# Sequence changes in a minibinder against a DUF7479 domain-containing protein

The target was a DUF7479 domain-containing protein from Clostridium.

Target sequence: MKVICEECKKDFQATNDMIKVNYLGSMKTEVTYNCPNCGQKFIVGVMSTKARKLKRAMEKLRIVIDEKLRKGYKECNEQKVVKDLGDQLLAEMNKYSRGDK

Starting binder sequence: NPRIITVVITEEDGTVVTVVLKVEDHEVTVVSAESSDGTDVDVRIERFSNTVVHVEIEDEDDNILALLQIKIDANGDPSVDPQKPDGITVEVTQ

Structure prediction before any mutation:
């Protein structure tokens, strides 16, 4: 994905190799990357304990969903649960995107 | 060809968590994860590419014990950059 660094105004290709996860204290982590040209840190998001638990639950359910779909199910109840968990995850992460600077 | 990473985590109360990872063919897998107090240890592996893998190690209460950024070079040799809460000691042996 091509990204323009707001600090140095140079563009670069953002790749998964650039992703870092940092411990912030208080059981929170942040997902970041650095501009390869100027080193400016960009915060993609902050994960609380609740957010990590929701993500873990969703990952486990996606395994179950994939298995059922492979067996020929057109749909399964777990898909609705994953959607609900995803809504909760988005709500949890939004609490930190505005208030934590 | 496989590489073994041993992670020893000492918590403030003296509990020791030992996690053994294997790196083979640019994949990181858990060989074992044990706590000296007999409680469960949750190890999650998140692969971002052939060269970048992150490992999260948590106790049974979802407290973060250690976060590992593992970079795997072209020879398959891993380098490990651990992060952890204050009061926890993490030692990595390769």
């Amino acid at each position: 994905m091509k990204v323009i660094c707001e600090e140095c105004k140079k563009d670069f290709q953002a790749t998964n190799d650039m992703i870092k996860v940092n411990y912030l204290g208080s059981m929170k982590t942040e997902v970041t990357y650095n501009c390869p040209n100027c080193g400016q840190k960009f915060i993609v998001g902050v994960m609380s304990t609740k957010a990590r638990k929701l993500k873990r639950a969703m990952e486990k359910l996606r395994i179950v969903i994939d298995e059922k779909l492979r067996k020929g199910y057109k749909e399964c109840n777990e898909q609705k649960v994953v959607k609900d968990l995803g809504d909760q995850l988005l709500a949890e992460m939004n609490k930190y995107s505005r208030g934590d600077k | 060809n496989p590489r073994i990473i041993t992670v020893v985590i000492t918590e403030e109360d003296g509990t020791v968590v030992t996690v053994v990872l294997k790196v083979e063919d640019h994949e990181v897998t858990v060989v074992s994860a044990e706590s000296s107090d007999g409680t469960d240890v949750d190890v999650r592996i998140e692969r971002f590419s052939n060269t970048v893998v992150h490992v999260e190690i948590e106790d049974e209460d979802d407290n973060i014990l250690a976060l590992l950024q593992i970079k795997i070079d072209a020879n398959g040799d891993p380098s490990v950059d651990p992060q952890k809460p204050d009061g926890i000691t993490v030692e990595v042996t390769q």

All structures and effects described here came from computation, and none from experiment.

## 1. R44Y and E58Y

Owing to R44Y and E58Y, the complex was predicted to strengthen. The starting binder could not be placed reliably on the target, whereas this mutant set both tyrosines, on neighbouring strands 4 and 5, against target R56. Y58 also hydrogen-bonded to target R52. Aromatic rings may have suited these helical arginines, although neither change was tested alone. The mutant became the parent sequence.

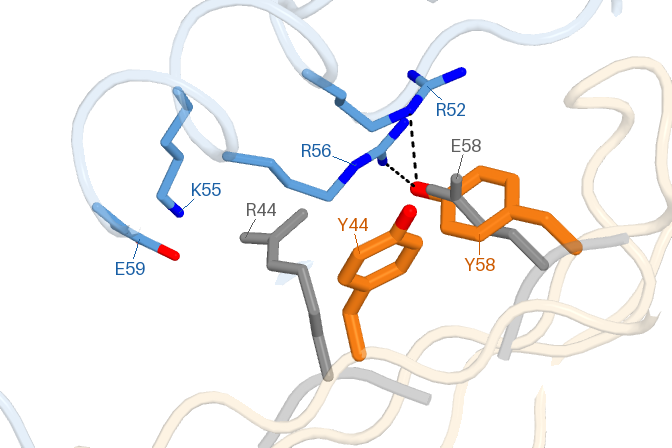
R44Y and E58Y beside target R52, K55, R56 and E59, with old side chains in gray, new ones in orange and target residues in blue. Throughout, dashed lines are the polar contacts of just the one model drawn; the description keeps to bonds found in a majority of the models.

## 2. E56Y

With E56Y, modelled binding improved. On strand 5, a salt bridge to target R56 gave way to tyrosine packing against target R52. Binder Y58 lost its hydrogen bond to R52, but binder D42 picked up a salt bridge to R56, and binder Y44 and S49 formed hydrogen bonds to target E59 and D17, respectively. The benefit may have come from the ring itself or from these rearrangements. Y56 was kept.

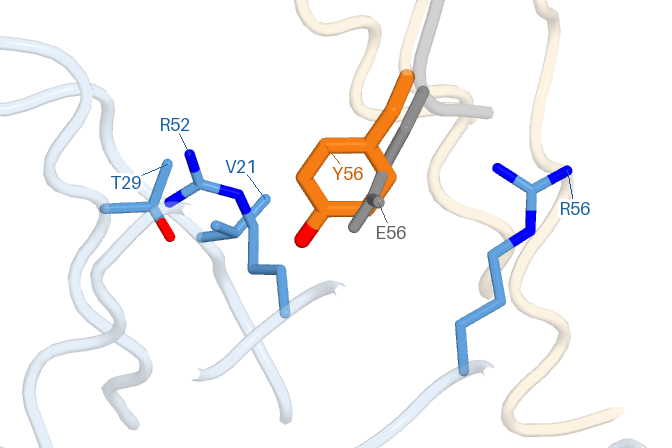
E56Y with target V21, T29, R52 and R56.

## 3. D42E, T51N and Y58E

The D42E/T51N/Y58E mutant was expected to bind more strongly than the parent sequence. Y58 had come to only graze target R52 and R56, and the restored glutamate formed a salt bridge with R56. Position 42 on strand 4 gave up its own bridge to that arginine, loop position 51 lost its hydrogen bond to target D17, and binder Y44 lost its bond to target E59. The new charge pair plausibly outweighed these losses, though it was not isolated. All three changes were carried forward.

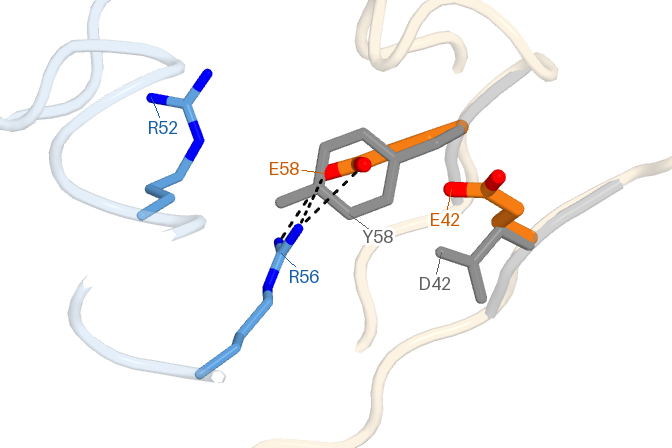
Y58E and D42E near target R52 and R56.

## 4. H26G and L67M

Predicted affinity after H26G and L67M stood far below that of the parent sequence. On strand 6, L67 had rested against target V21, and methionine also reached N22, Y23 and T29. However, binder H54 came away from target I19, and binder Q69 lost its hydrogen bond to the target V21 backbone. Loop position 26 made no lasting target contact in either form. The longer methionine may have displaced its neighbours, or glycine may have loosened the fold. Neither change was kept.

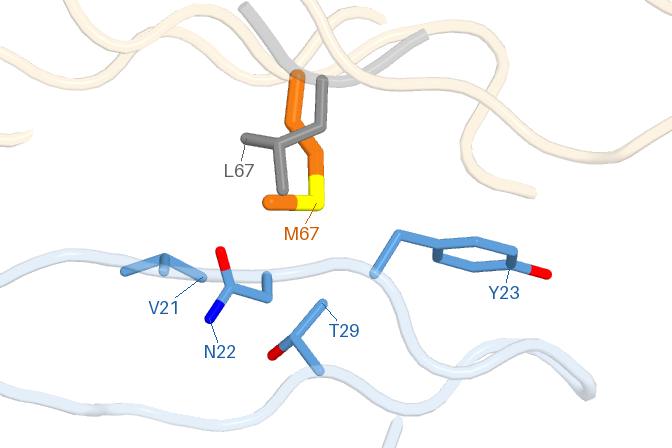
L67M among target V21, N22, Y23 and T29.

## 5. E46T and D62E

The E46T/D62E mutant was predicted to bind the target less avidly than the parent sequence. Threonine on strand 4 removed a likely repulsion from target E59, but also the salt bridge to target K55. In the loop, E62 preserved the packing and charge pairing of D62 with target K53. Binder N51 gained a hydrogen bond to target D17, while binder H54 and N63 lost their packing against target I19 and M27. The missing K55 bridge was a plausible cause, and the parent sequence was retained.

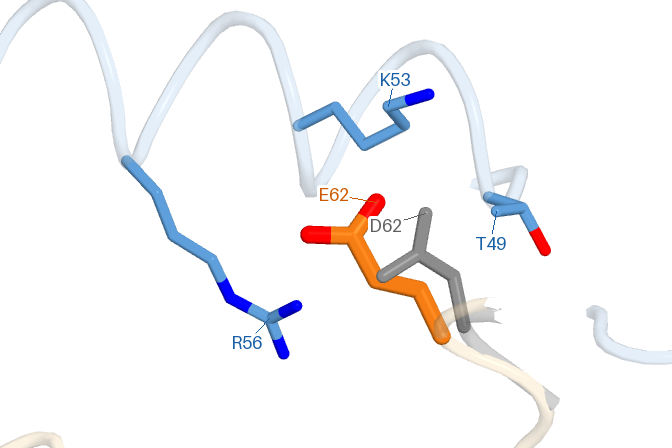
D62E with target T49, K53 and R56.

## 6. I64P and Q83I

Following I64P and Q83I, the modelled complex showed severely impaired binding, and no reliable arrangement emerged. Loop residue I64 had nestled against target Y23, M27 and R52. Q83, on strand 7, had lain against target N22 and hydrogen-bonded to the backbone of V21 and Y23. An isoleucine side chain cannot make those bonds and proline restricts a loop's shape, so either change could have been responsible. Both were dropped.

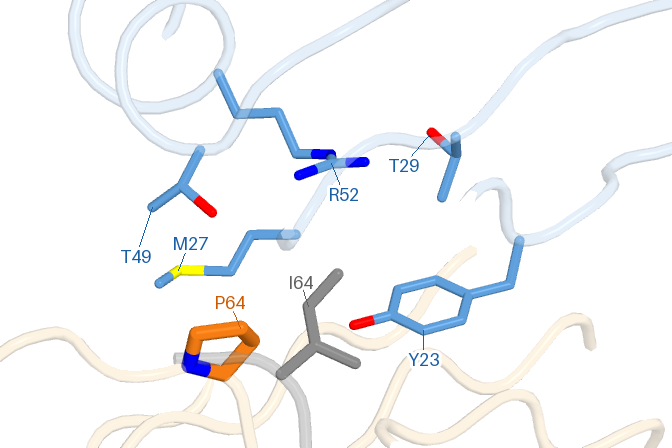
I64P with target Y23, M27, T29, T49 and R52.

## 7. E46K and H54W

Owing to E46K and H54W, the complex was predicted to weaken greatly. Reversing the charge at position 46 created a salt bridge to target E59 but put a lysine beside target K55. On strand 5, tryptophan kept the histidine's contacts with target K20 and V21 and lost I19. Binder V52 also left target D17, and binder Q69 lost its bond to the V21 backbone, suggesting that the larger ring fitted poorly against the target strand. The mutant was set aside.

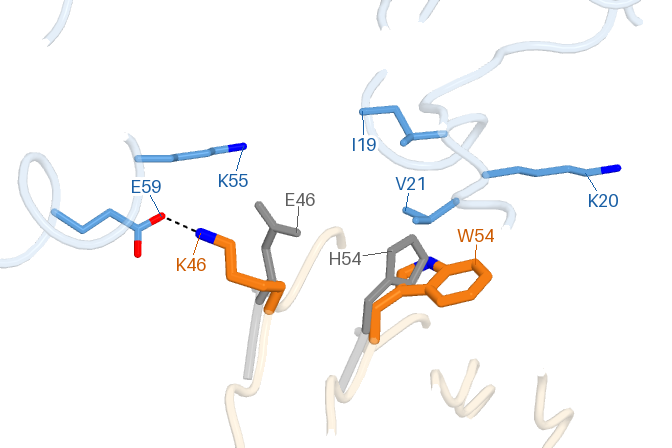
H54W and E46K with target I19, K20, V21, K55 and E59.

## 8. H54L and L67E

With H54L and L67E, computed binding suffered badly, and the binder no longer had a dependable placement. Both original residues had touched target V21, with H54 also covering I19 and K20. Burying a carboxylate at position 67 against valine would probably have been costly, but the leucine's contribution could not be separated. The parent sequence stayed as it was.

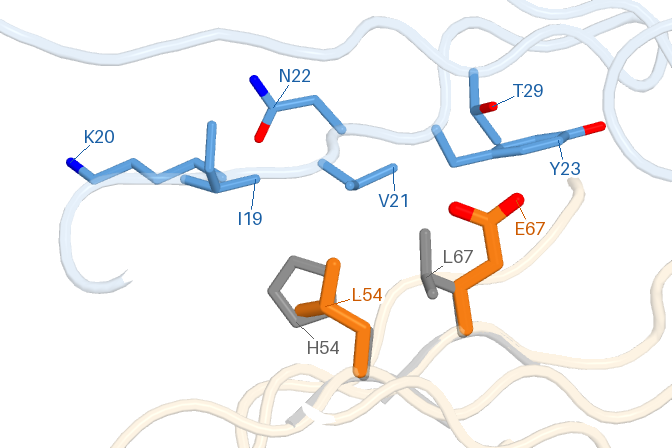
H54L and L67E, laid onto the parent's pose, with target I19, K20, V21, N22, Y23 and T29.

## 9. F48L and Q83A

The F48L/Q83A mutant was expected to bind far less strongly and could not be positioned with confidence. In the parent sequence, F48 on strand 4 had packed against target N16 and I19 and made a backbone hydrogen bond to N16. Leucine offered less surface there, while alanine removed the amide that had held the target backbone at V21 and Y23. The pair may thus have loosened both ends of this target segment. Neither was adopted.

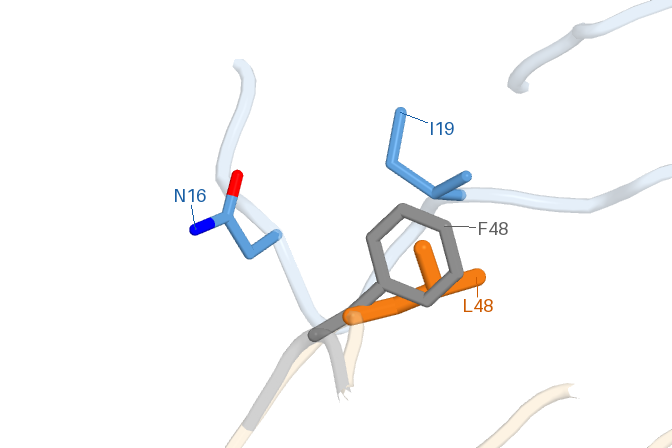
F48L, superimposed on the parent's pose, with target N16 and I19.

## 10. N51T and H54N

Computed affinity after N51T and H54N stood above that of the parent sequence. The restored threonine recovered its hydrogen bond to target D17. The smaller N54 touched only target V21, which binder F48 now reached too, while binder Q69 lost its bond to the V21 backbone. The recovered bond and extended phenylalanine packing may together have repaid the losses. Both changes entered the parent sequence.

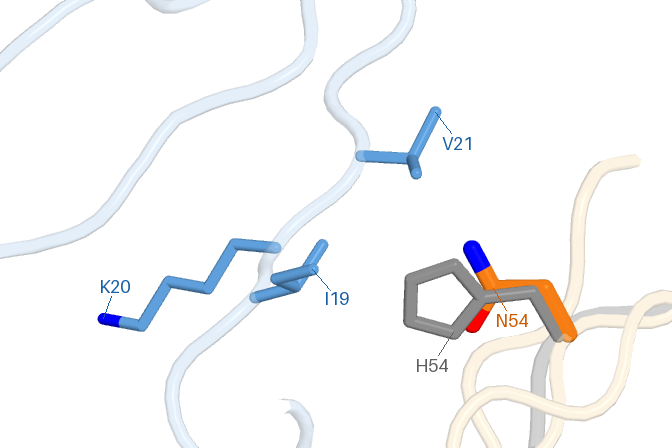
H54N beside target I19, K20 and V21.

## 11. V52Q and Y56E

The V52Q/Y56E mutant was predicted to hold the target less avidly than the parent sequence did. Position 52 on strand 5 exchanged packing against target D17 for a hydrogen bond to the I19 backbone, and E56 formed salt bridges with target R52 and R56. Binder E58 and I64 gained contacts with R52, and binder L67 with target Y23, although binder N63 left target M27. These mostly added contacts did not explain the decline, which nonetheless agreed with the earlier preference for tyrosine at 56. Both changes were discarded.

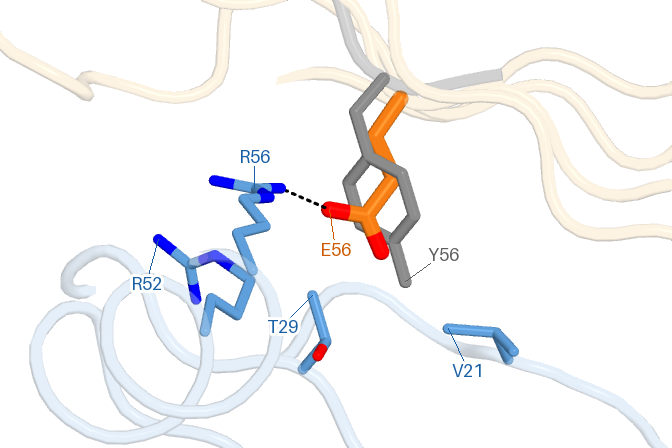
Y56E with target V21, T29, R52 and R56.

## 12. Y44E and Q83H

Following Y44E and Q83H, the complex showed much poorer predicted binding. E44 paired with target R52 and R56 but sat close to the like-charged E59. H83 leaned on target Y23 without the glutamine's hydrogen bonds to the backbone. The binder shifted, gaining contacts with target V21, R52 and K53, while its F48, S49 and T51 lost their hydrogen bonds to target N16 and D17. Extra salt bridges apparently could not compensate, and the mutant was not pursued.

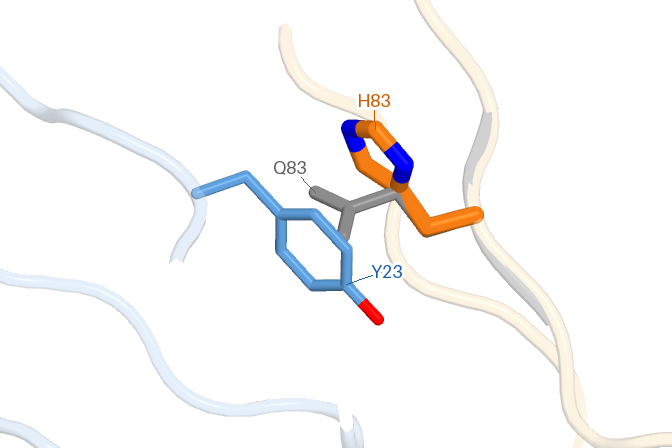
Q83H and target Y23, with the parent binder laid onto the mutant's pose.

## 13. Q69H and D81E

Owing to Q69H and D81E, the modelled complex strengthened. On strand 6, Q69 had only brushed target I19, K20 and V21, whereas histidine settled against K20. On strand 7, D81 had lacked a stable partner, and glutamate, longer by one methylene, formed a salt bridge with the same lysine. Binder S49, I64 and L67 added packing against target N16, R52 and N22, respectively. Joint engagement of K20 was a likely explanation, and both changes were carried forward.

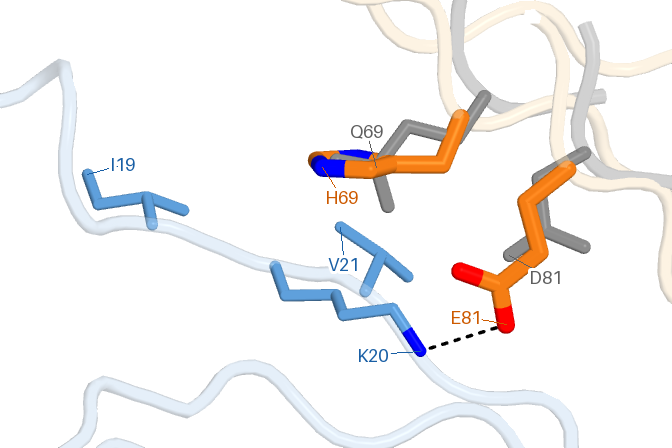
Q69H and D81E with target I19, K20 and V21.

## 14. V52A and Y56Q

With V52A and Y56Q, predicted binding suffered. A52 still touched target D17, but binder S49 and T51 lost their hydrogen bonds to it, leaving S49 merely packed there. Q56 only skimmed target T29, R52 and R56, where tyrosine had lain against R52. A new salt bridge from binder E58 to R52 and a hydrogen bond from binder Q83 to target N22 seemed insufficient in exchange. The parent sequence was kept.

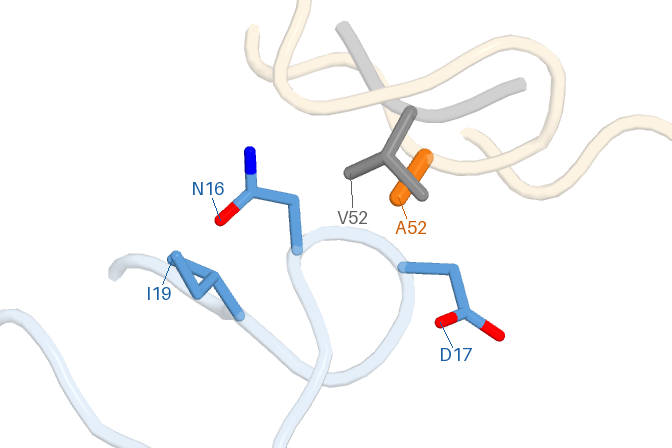
V52A near target N16, D17 and I19.

## 15. Y44F and F48L

The Y44F/F48L mutant was expected to bind much less strongly. F44 preserved the packing against target R56, but L48 retained only target I19, losing V21 and both the packing and backbone bond at N16. Binder S49, T51 and V52 also lost contacts with target N16 or D17, although binder E58 gained a bridge to target R52 and Q83 a bond to target N22. The contacts pointed to position 48, without excluding a role for the tyrosine hydroxyl. Neither change was retained.

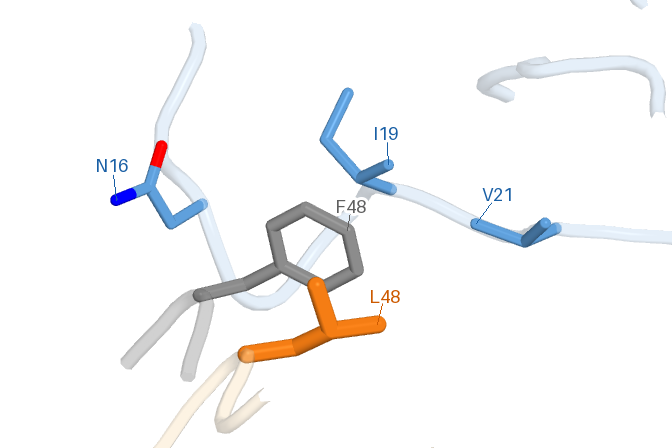
F48L with target N16, I19 and V21.

## 16. F48H and K84F

Modelled affinity after F48H and K84F stood below that of the parent sequence. H48 kept the backbone bond to target N16 and the contact with I19, but no longer packed against N16 or V21. Binder S49 gained packing against target D17, and loop position 84 hardly reached target Y23 with either side chain. The decline was milder than in the F48L mutants, perhaps because a flat ring partly replaced phenylalanine, though the accompanying changes differed. Both changes were dropped.

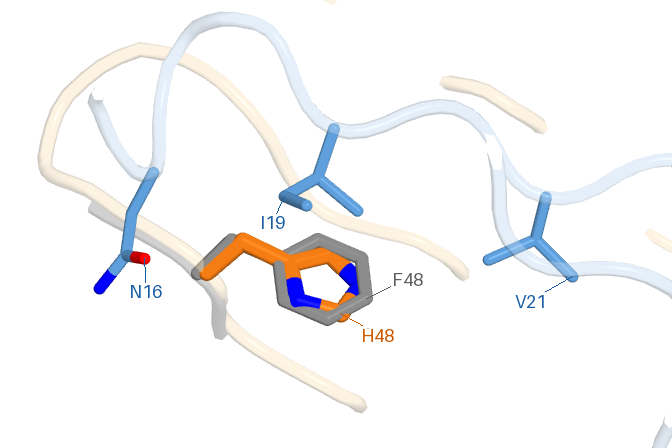
F48H with target N16, I19 and V21.

## The resulting design and the target's preferences

The best design was mutant 13, predicted to bind far better than the starting sequence and with a confidently modelled interface. It carried D42E, R44Y, H54N, E56Y, Q69H and D81E, with positions 51 and 58 back at their original residues.

Final binder sequence: NPRIITVVITEEDGTVVTVVLKVEDHEVTVVSAESSDGTDVEVYIERFSNTVVNVYIEDEDDNILALLHIKIDANGDPSVEPQKPDGITVEVTQ

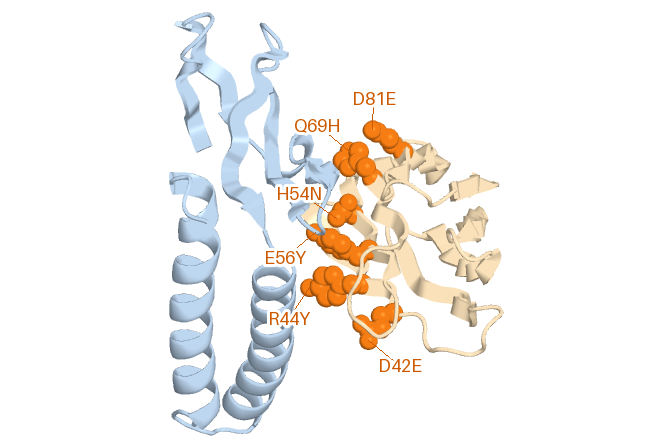
The whole final complex, with the target in pale blue, the binder in pale orange and side chains that differ from the start as orange spheres.

Against the target's basic helix, the predictions favored a mixture of rings and acids. Binder Y44 and Y56 lay against target R56 and R52, while binder E46, E58 and D62 paired with target K55, R56 and K53. Tyrosine over glutamate at 56 was the only preference established by a single change; the others were inferred from combinations.

Along target N16 to Y23, the predictions favored phenylalanine at binder position 48, hydroxyls at 49 and 51 to bond with target D17, valine at 52 and a compact asparagine at 54. Binder H69 and E81 supplied a ring and a long acidic side chain for target K20. The glutamine amide at 83 held the target backbone, and nonpolar binder I64, L67 and P85 covered the patch formed by target V21, Y23 and M27.

The predictions disfavored mutants that replaced binder F48, Y56 or Q83, removed the acid at 46, or introduced tryptophan at 54, proline at 64, or methionine or glutamate at 67. Additional salt bridges to the target's arginines did not rescue predicted binding when aromatic packing or the hydrogen bonds to target N16 and D17 were lost.